# Substitutions in a nanobody designed against UPF0122 protein DEO89_03575

The surface covered by the nanobody was mostly helical, with a short stretch of loop, and combined a patch of nonpolar and aromatic side chains with neighbouring charged ones. It belonged to UPF0122 protein DEO89_03575 from Eubacteriales, and the sequence used may represent one domain. All structures and binding outcomes here were computed, and none was measured.

Target: MDEIVRLSYLYDFYGPLLKEKQRQIFENYVLDDYSLSEIAGEYGMTRQGVHDIVKRSSEKLEEYESKLKLYRRFQGARERLEKVEELVRGEDLQNAEKIRSLTHEVYEML

Starting nanobody: QVQLQESGGGLVQAGGSLRLSCAASGSISSIDEAGWYRQAPGKQREFVAISAHGIPLYAGSVKGRFTISRDNAKNTVYLQMNSLEPEDTAVYYCNVEIDDKRYWGQGTQVTVSA

Numbering runs sequentially along each chain and follows no antibody scheme. At the start, the nanobody's CDR2 lay over target Pro16, Leu17, Tyr64 and Leu68, while framework Tyr37 and Phe47 met target Lys67. CDR1 and CDR3 formed salt bridges with target Lys19, Lys60 and Glu63. Each trial was built on, and compared with, the best design so far, called the current lead.

## Trial 1: L57N

L57N in CDR2 ranked far worse than the starting design. Binder Leu57 had rested against target Leu17 and Leu68, whereas the Asn57 variant could not be placed reliably. A polar amide was probably a poor partner for these leucines, which offer no side-chain hydrogen bonds.

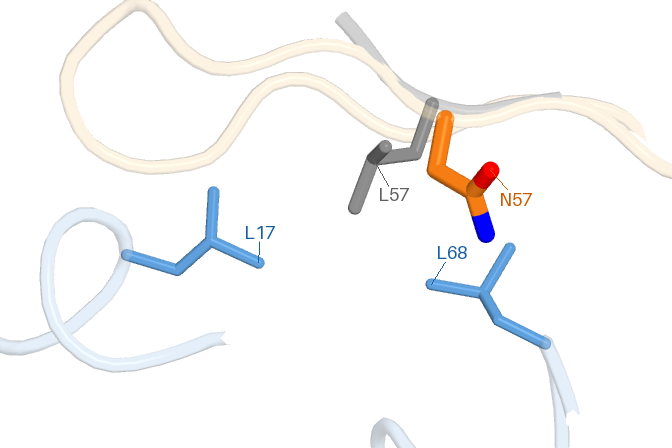
L57N laid onto the earlier design's pose, with the old side chain in gray, the new one in orange and target Leu17 and Leu68 in blue. Here and below, any dashes link polar atoms that lie close in one sampled model; the discussion ignores those that don't recur across predictions.

## Trial 2: L57D+D99S

Predicted binding was far weaker with L57D+D99S, and no dependable pose emerged. Binder Asp99 in CDR3 had made no consistent target contact. Suspicion therefore fell on Asp57, since burying a charge against target Leu17 and Leu68 would be costly, although the substitutions were not separated.

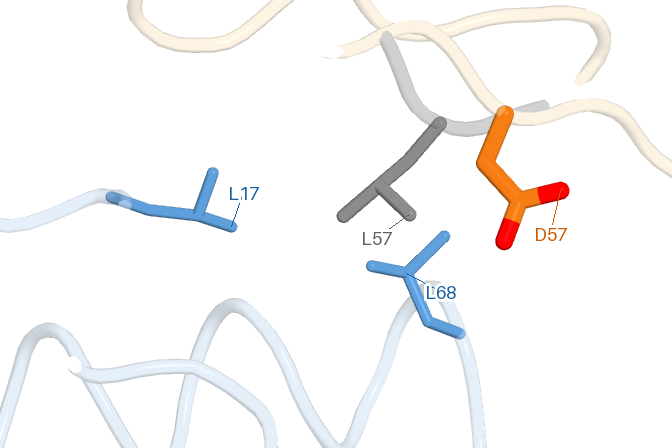
L57D beside target Leu17 and Leu68.

## Trial 3: A52Y

A52Y in CDR2 was far inferior by the score. The methyl group of binder Ala52 had sat against target Leu17, and with tyrosine the binding geometry became uncertain. The site plausibly lacked room for an aromatic ring.

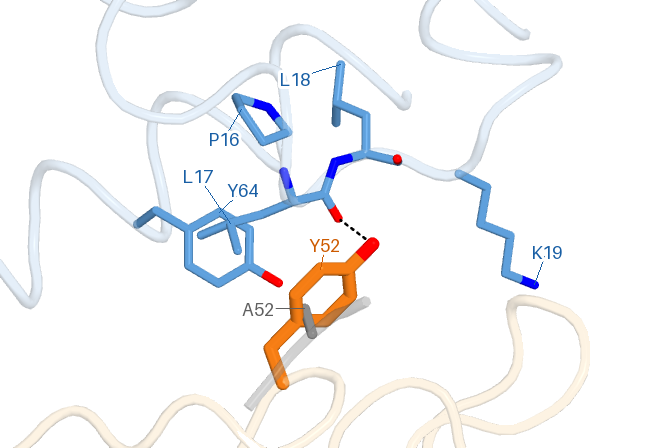
A52Y with target Pro16, Leu17, Leu18, Lys19 and Tyr64.

## Trial 4: L57M+A59I

L57M+A59I, both in CDR2, ranked better and became the current lead. Binder Met57 retained the contacts with target Leu17 and Leu68 and also reached Tyr14. Ile59 brushed target Lys67 and Leu68, which Ala59 had not steadily touched, while binder Tyr37 stopped packing against Lys67. Fuller nonpolar coverage may have helped, but the gain could not be assigned to either substitution alone.

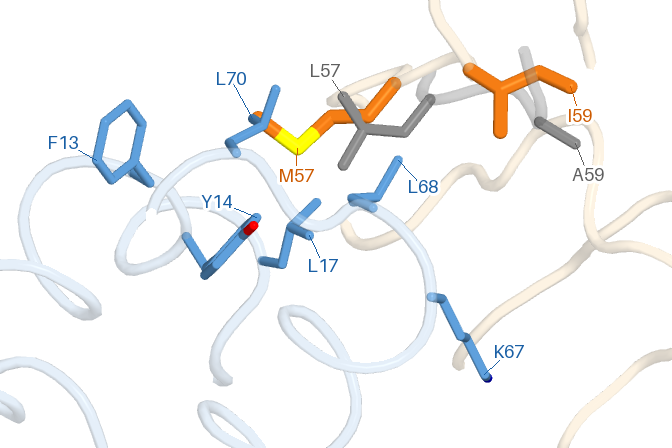
L57M+A59I among target Phe13, Tyr14, Leu17, Lys67, Leu68 and Leu70.

## Trial 5: I59V+D100E

I59V+D100E left predicted binding about the same, and the current lead was kept. Binder Val59 grazed only target Leu68, without isoleucine's light contact with Lys67. In CDR3, Asp100 had by now only skimmed target Lys19, whereas the longer Glu100 formed a salt bridge with Arg56. The substitutions may each have been neutral or may have offset one another.

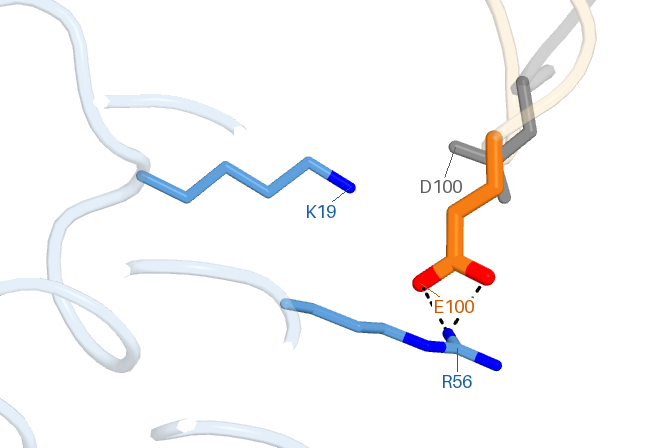
D100E with target Lys19 and Arg56.

## Trial 6: M57S+I59D

M57S+I59D was predicted to weaken binding. Binder Ser57 held on to target Leu68 but lost Tyr14 and Leu17, and Asp59 made only a glancing contact with Lys67. Binder Tyr37 regained its packing on Lys67, and His53 formed a hydrogen bond to the target backbone at Lys19. These additions apparently did not repay the loss of nonpolar surface.

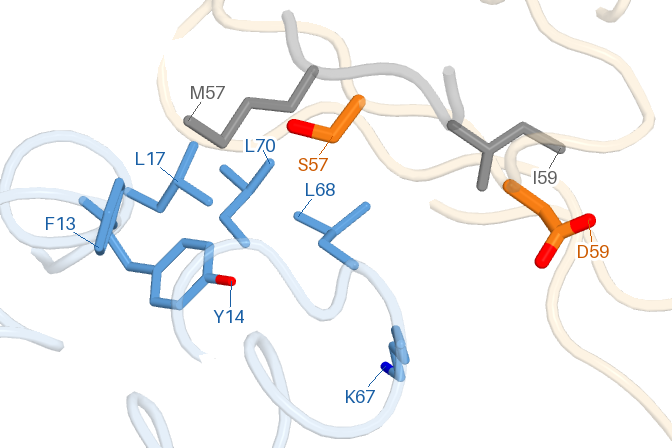
M57S+I59D near target Tyr14, Leu17, Lys67 and Leu68.

## Trial 7: R102D

With R102D in CDR3, the ranking was essentially unchanged, so the current lead stood. Binder Arg102 had formed a salt bridge with target Glu63 while lying near the like charges of Lys60 and Lys67. Asp102 made no persistent contact. Attraction and repulsion may have roughly cancelled for arginine, leaving little to lose.

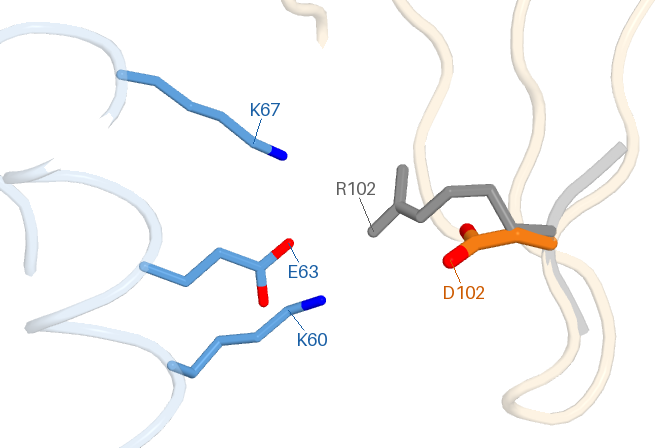
R102D with target Lys60, Glu63 and Lys67.

## Trial 8: A52G

A52G ranked worse than the current lead. Without the methyl group, binder residue 52 scarcely reached target Leu17, and Ile55 lost its packing against Pro16 and Leu17. Binder Ile50 picked up Leu17, and Gly54 made a backbone-to-backbone hydrogen bond with target Pro16. Alanine seemed both to fill a small space and to help seat the loop.

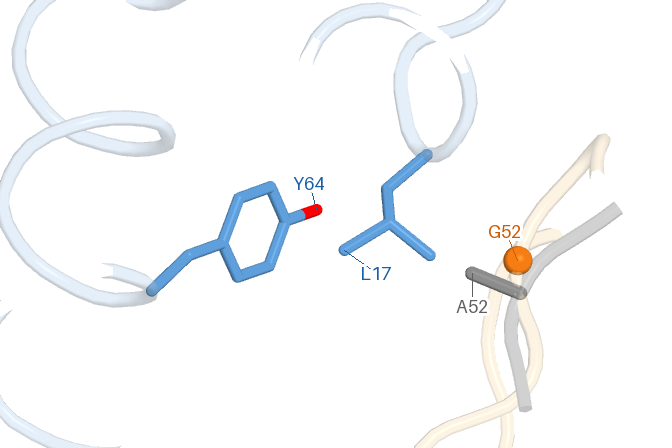
A52G beside target Leu17 and Tyr64.

## Trial 9: I59L

Predicted binding was weaker after I59L. Binder Ile59 had lightly touched target Lys67 and Leu68, but Leu59 kept no stable contact. Because these residues are isomers, shape was the likely cause: isoleucine branches closer to the backbone and may have presented its surface better.

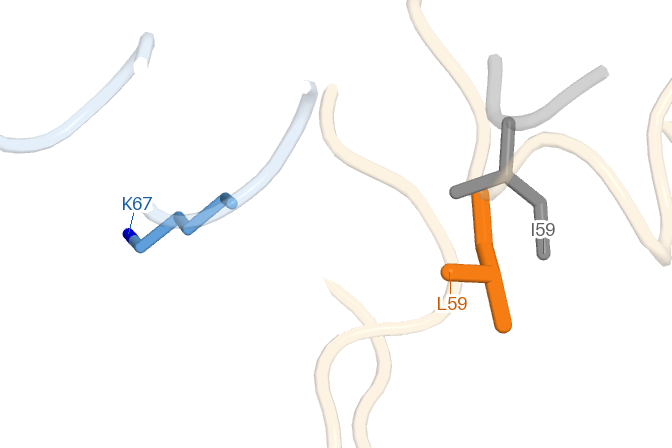
I59L near target Lys67.

## Trial 10: A52I

A52I was inferior by the score. Binder Ile52 added target Tyr64 to the Leu17 contact, and His53 gained a hydrogen bond to the backbone of Leu17. However, binder Ile50 lost target Tyr64, Ile55 lost Pro16 and Met57 lost Tyr14. The larger side chain appeared to gain its contact by displacing its neighbours. Together with the glycine and tyrosine variants, this suggested a space sized for alanine.

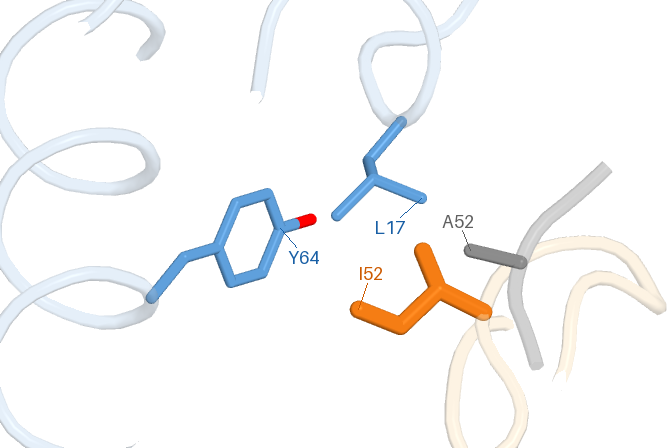
A52I with target Leu17 and Tyr64.

## Trial 11: I55V

I55V in CDR2 was predicted to strengthen binding and was carried forward with Met57 and Ile59. Binder Val55 lay against target Pro16 and Leu17, just as Ile55 had, so the contacts did not explain the gain. A side chain shorter by one carbon may simply have fitted more comfortably.

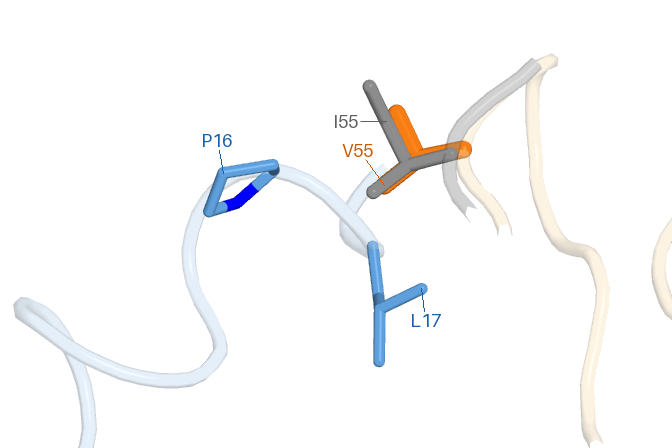
I55V against target Pro16 and Leu17.

## Trial 12: E97T

E97T in CDR3 ranked worse. In the current lead, binder Glu97 formed salt bridges with target Arg56 and Lys60, whereas the short, neutral Thr97 had no regular partner. New packing between binder Glu33 and target Tyr64 did not make up the difference. This basic part of the target appeared to favor a carboxylate with enough reach.

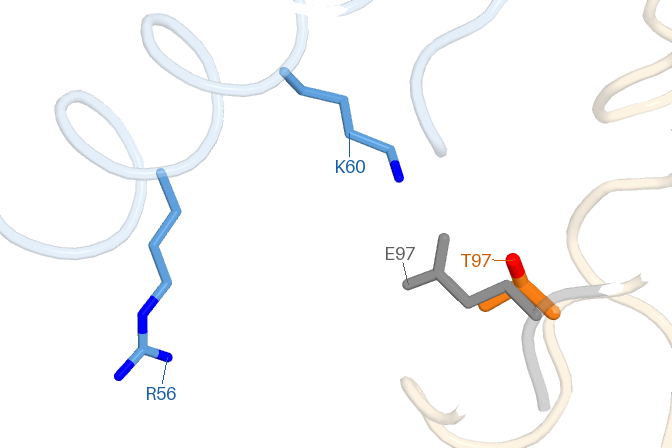
E97T with target Arg56 and Lys60.

## Trial 13: I59L

I59L, now made on the Val55 design, again gave weaker predicted binding. Binder Leu59 grazed target Leu68 but lacked the contact of Ile59 with Lys67. The repeated result supported a preference for isoleucine over leucine, although such light contacts explained it only partly.

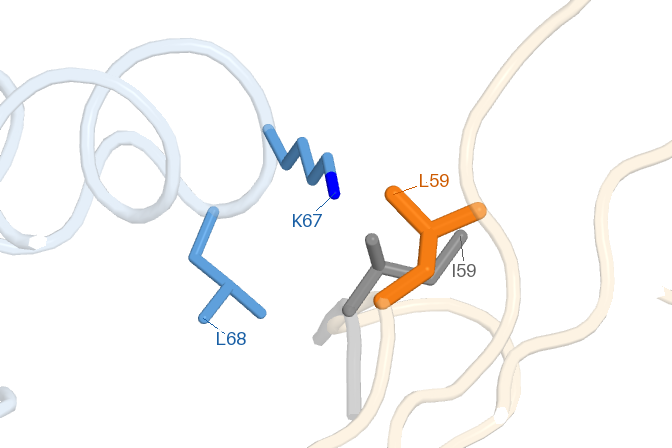
I59L near target Lys67 and Leu68.

## Trial 14: D32Y+E33M

D32Y+E33M in CDR1 ranked far worse and yielded no trustworthy pose. Binder Asp32 had made only marginal contact with target Lys19. Glu33, despite lying near the like charge of target Glu63, had formed salt bridges with Lys60 and Lys67 and a hydrogen bond with Tyr64. Methionine could not replace that polar network, which was a plausible cause, but the bulk of Tyr32 may also have contributed.

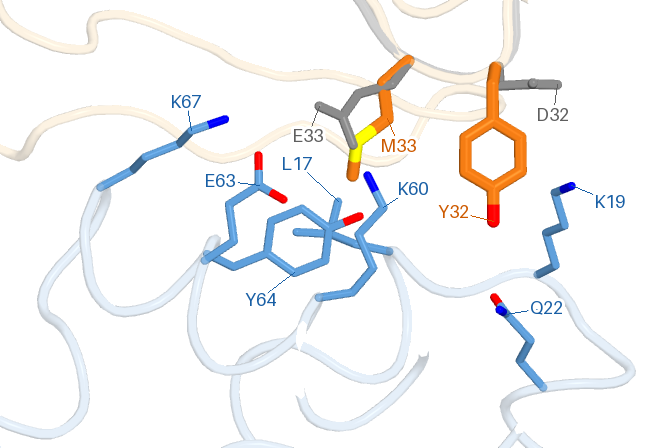
D32Y+E33M laid onto the earlier design's pose, with target Lys19, Lys60, Glu63, Tyr64 and Lys67.

## Trial 15: R102L

R102L made no appreciable difference to the score and was not retained. Binder Leu102 had no lasting target contact, giving up both the salt bridge with Glu63 and the proximity to Lys60 and Lys67. Basic, acidic and nonpolar residues had now ranked alike here, suggesting that the position contributed little overall.

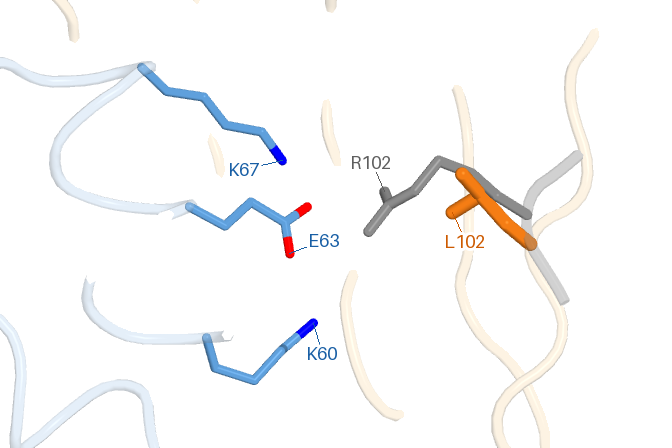
R102L with target Lys60, Glu63 and Lys67.

## Trial 16: H53Q

Predicted binding was stronger with H53Q in CDR2, and this variant became the current lead. Binder His53 had lain against target Leu18 and Lys19, and Gln53 covered these as well as Leu17. The flexible glutamine probably followed this stretch, where the target passes from helix into loop, more closely than a rigid ring.

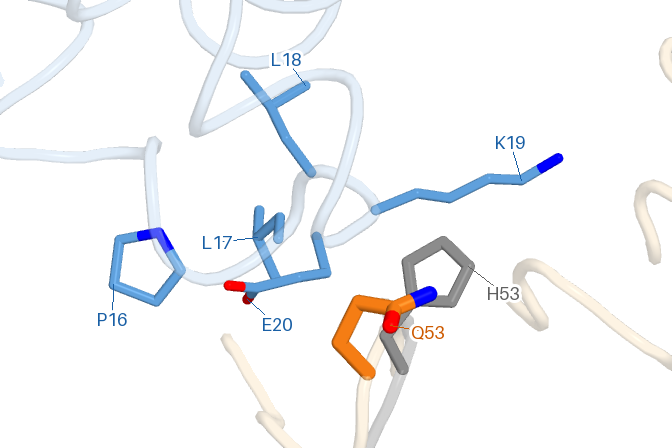
H53Q along target Pro16, Leu17, Leu18, Lys19 and Glu20.

## Trial 17: D32F+D100N

D32F+D100N was inferior by the score. In the current lead, binder Asp32 formed a salt bridge with target Lys19, and Asp100 formed one with Arg56. Phe32 still leaned on Lys19 but could not pair with its charge, while Asn100 lost Arg56 and only brushed Lys19. Binder Gln53 also lost its packing against Lys19. Removing negative charge opposite basic residues was the likely cost, though each substitution's share was unresolved.

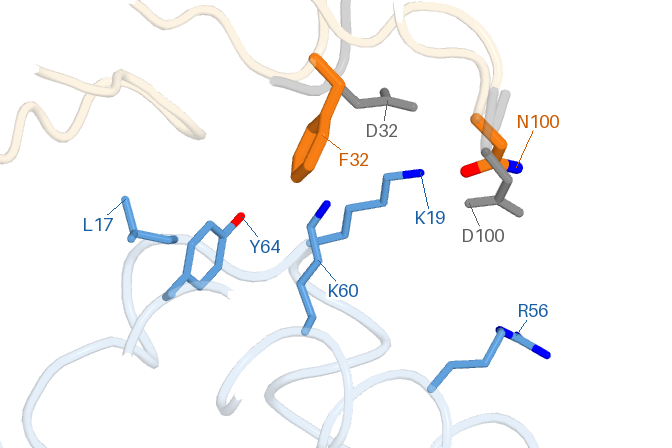
D32F+D100N with target Leu17, Lys19, Arg56, Lys60 and Tyr64.

## Trial 18: E97M+D100Y

E97M+D100Y was predicted to weaken binding. The salt bridges from binder Glu97 to target Arg56 and Lys60, and from Asp100 to Arg56, disappeared. Met97 made only faint contact with Lys60, as did Tyr100 with Lys19. Consistent with E97T, uncharged side chains seemed poor replacements here, even when they were long.

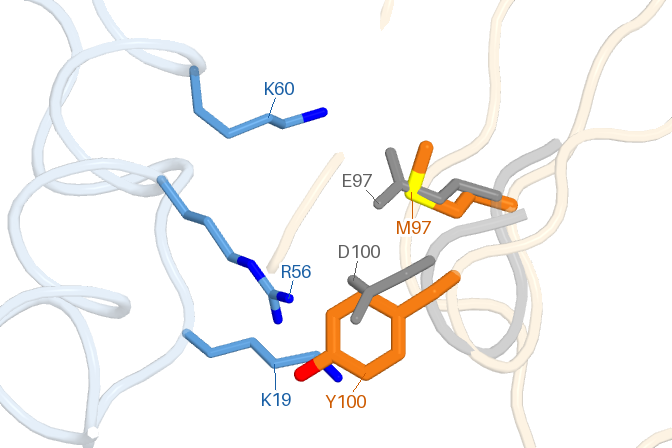
E97M+D100Y with target Lys19, Arg56 and Lys60.

## Trial 19: Q53H+M57L

Q53H+M57L, which restored two starting residues, ranked far worse. Binder His53 kept target Leu18 and Lys19 but lost Leu17, in line with trial 16. Leu57 touched the same target residues as Met57, including Tyr14, so any advantage of methionine was not simply a matter of reaching that tyrosine. The contacts did not account for the size of the drop, and the effect of M57L was not isolated.

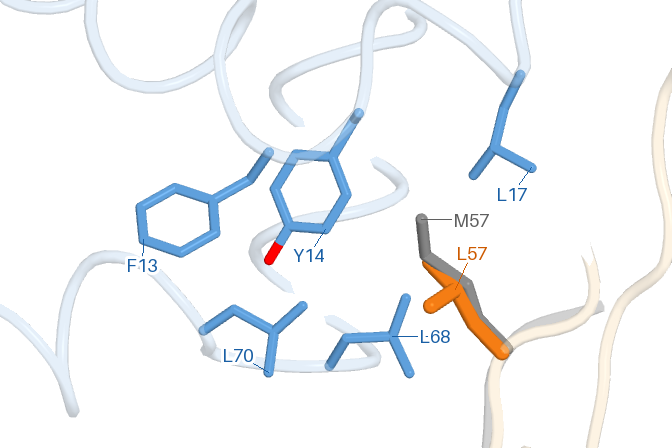
M57L among target Phe13, Tyr14, Leu17, Leu68 and Leu70.

## The final design

The best design overall came from trial 16 and carried H53Q+I55V+L57M+A59I, all in CDR2. It ranked far better than the starting design, and its interface was predicted with moderate confidence.

Final nanobody: QVQLQESGGGLVQAGGSLRLSCAASGSISSIDEAGWYRQAPGKQREFVAISAQGVPMYIGSVKGRFTISRDNAKNTVYLQMNSLEPEDTAVYYCNVEIDDKRYWGQGTQVTVSA

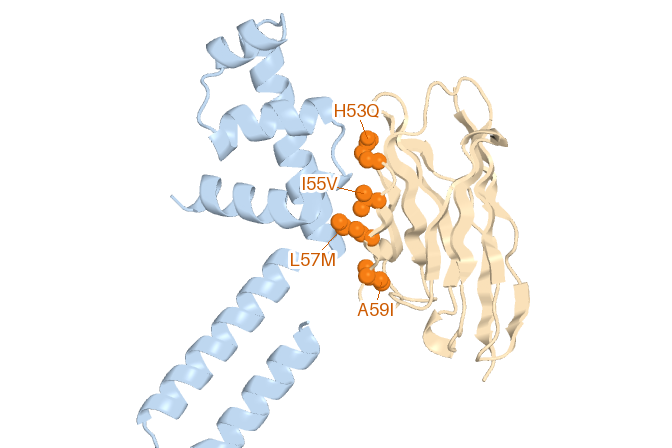
The whole final complex, with the target in pale blue, the binder in pale orange and the side chains that differ from the start as orange spheres.

## What this target wants from a binder

The predictions favored a closely fitted CDR2 over target Tyr14, Pro16, Leu17 and Leu68. Binder position 57 suited a sizeable nonpolar side chain, with methionine in the best designs. Position 52 suited alanine over both smaller and larger residues, valine was preferred to isoleucine at 55, and glutamine to histidine at 53. At peripheral position 59, isoleucine outranked leucine, and valine appeared tolerable. Binder Tyr37, Phe47 and Ile50 completed the contact with target Tyr64, Lys67 and Leu68 but were never varied.

Beside this patch, the predictions favored acidic binder residues facing target Lys19, Arg56 and Lys60. The evidence was clearest for Glu97, since Asp32, Glu33 and Asp100 were changed only in paired substitutions. Position 102 accepted very different side chains. The changes to avoid, according to the predictions, were polar or charged residues at 57, extra bulk or glycine at 52, and removal of the carboxylates opposite the target's basic residues.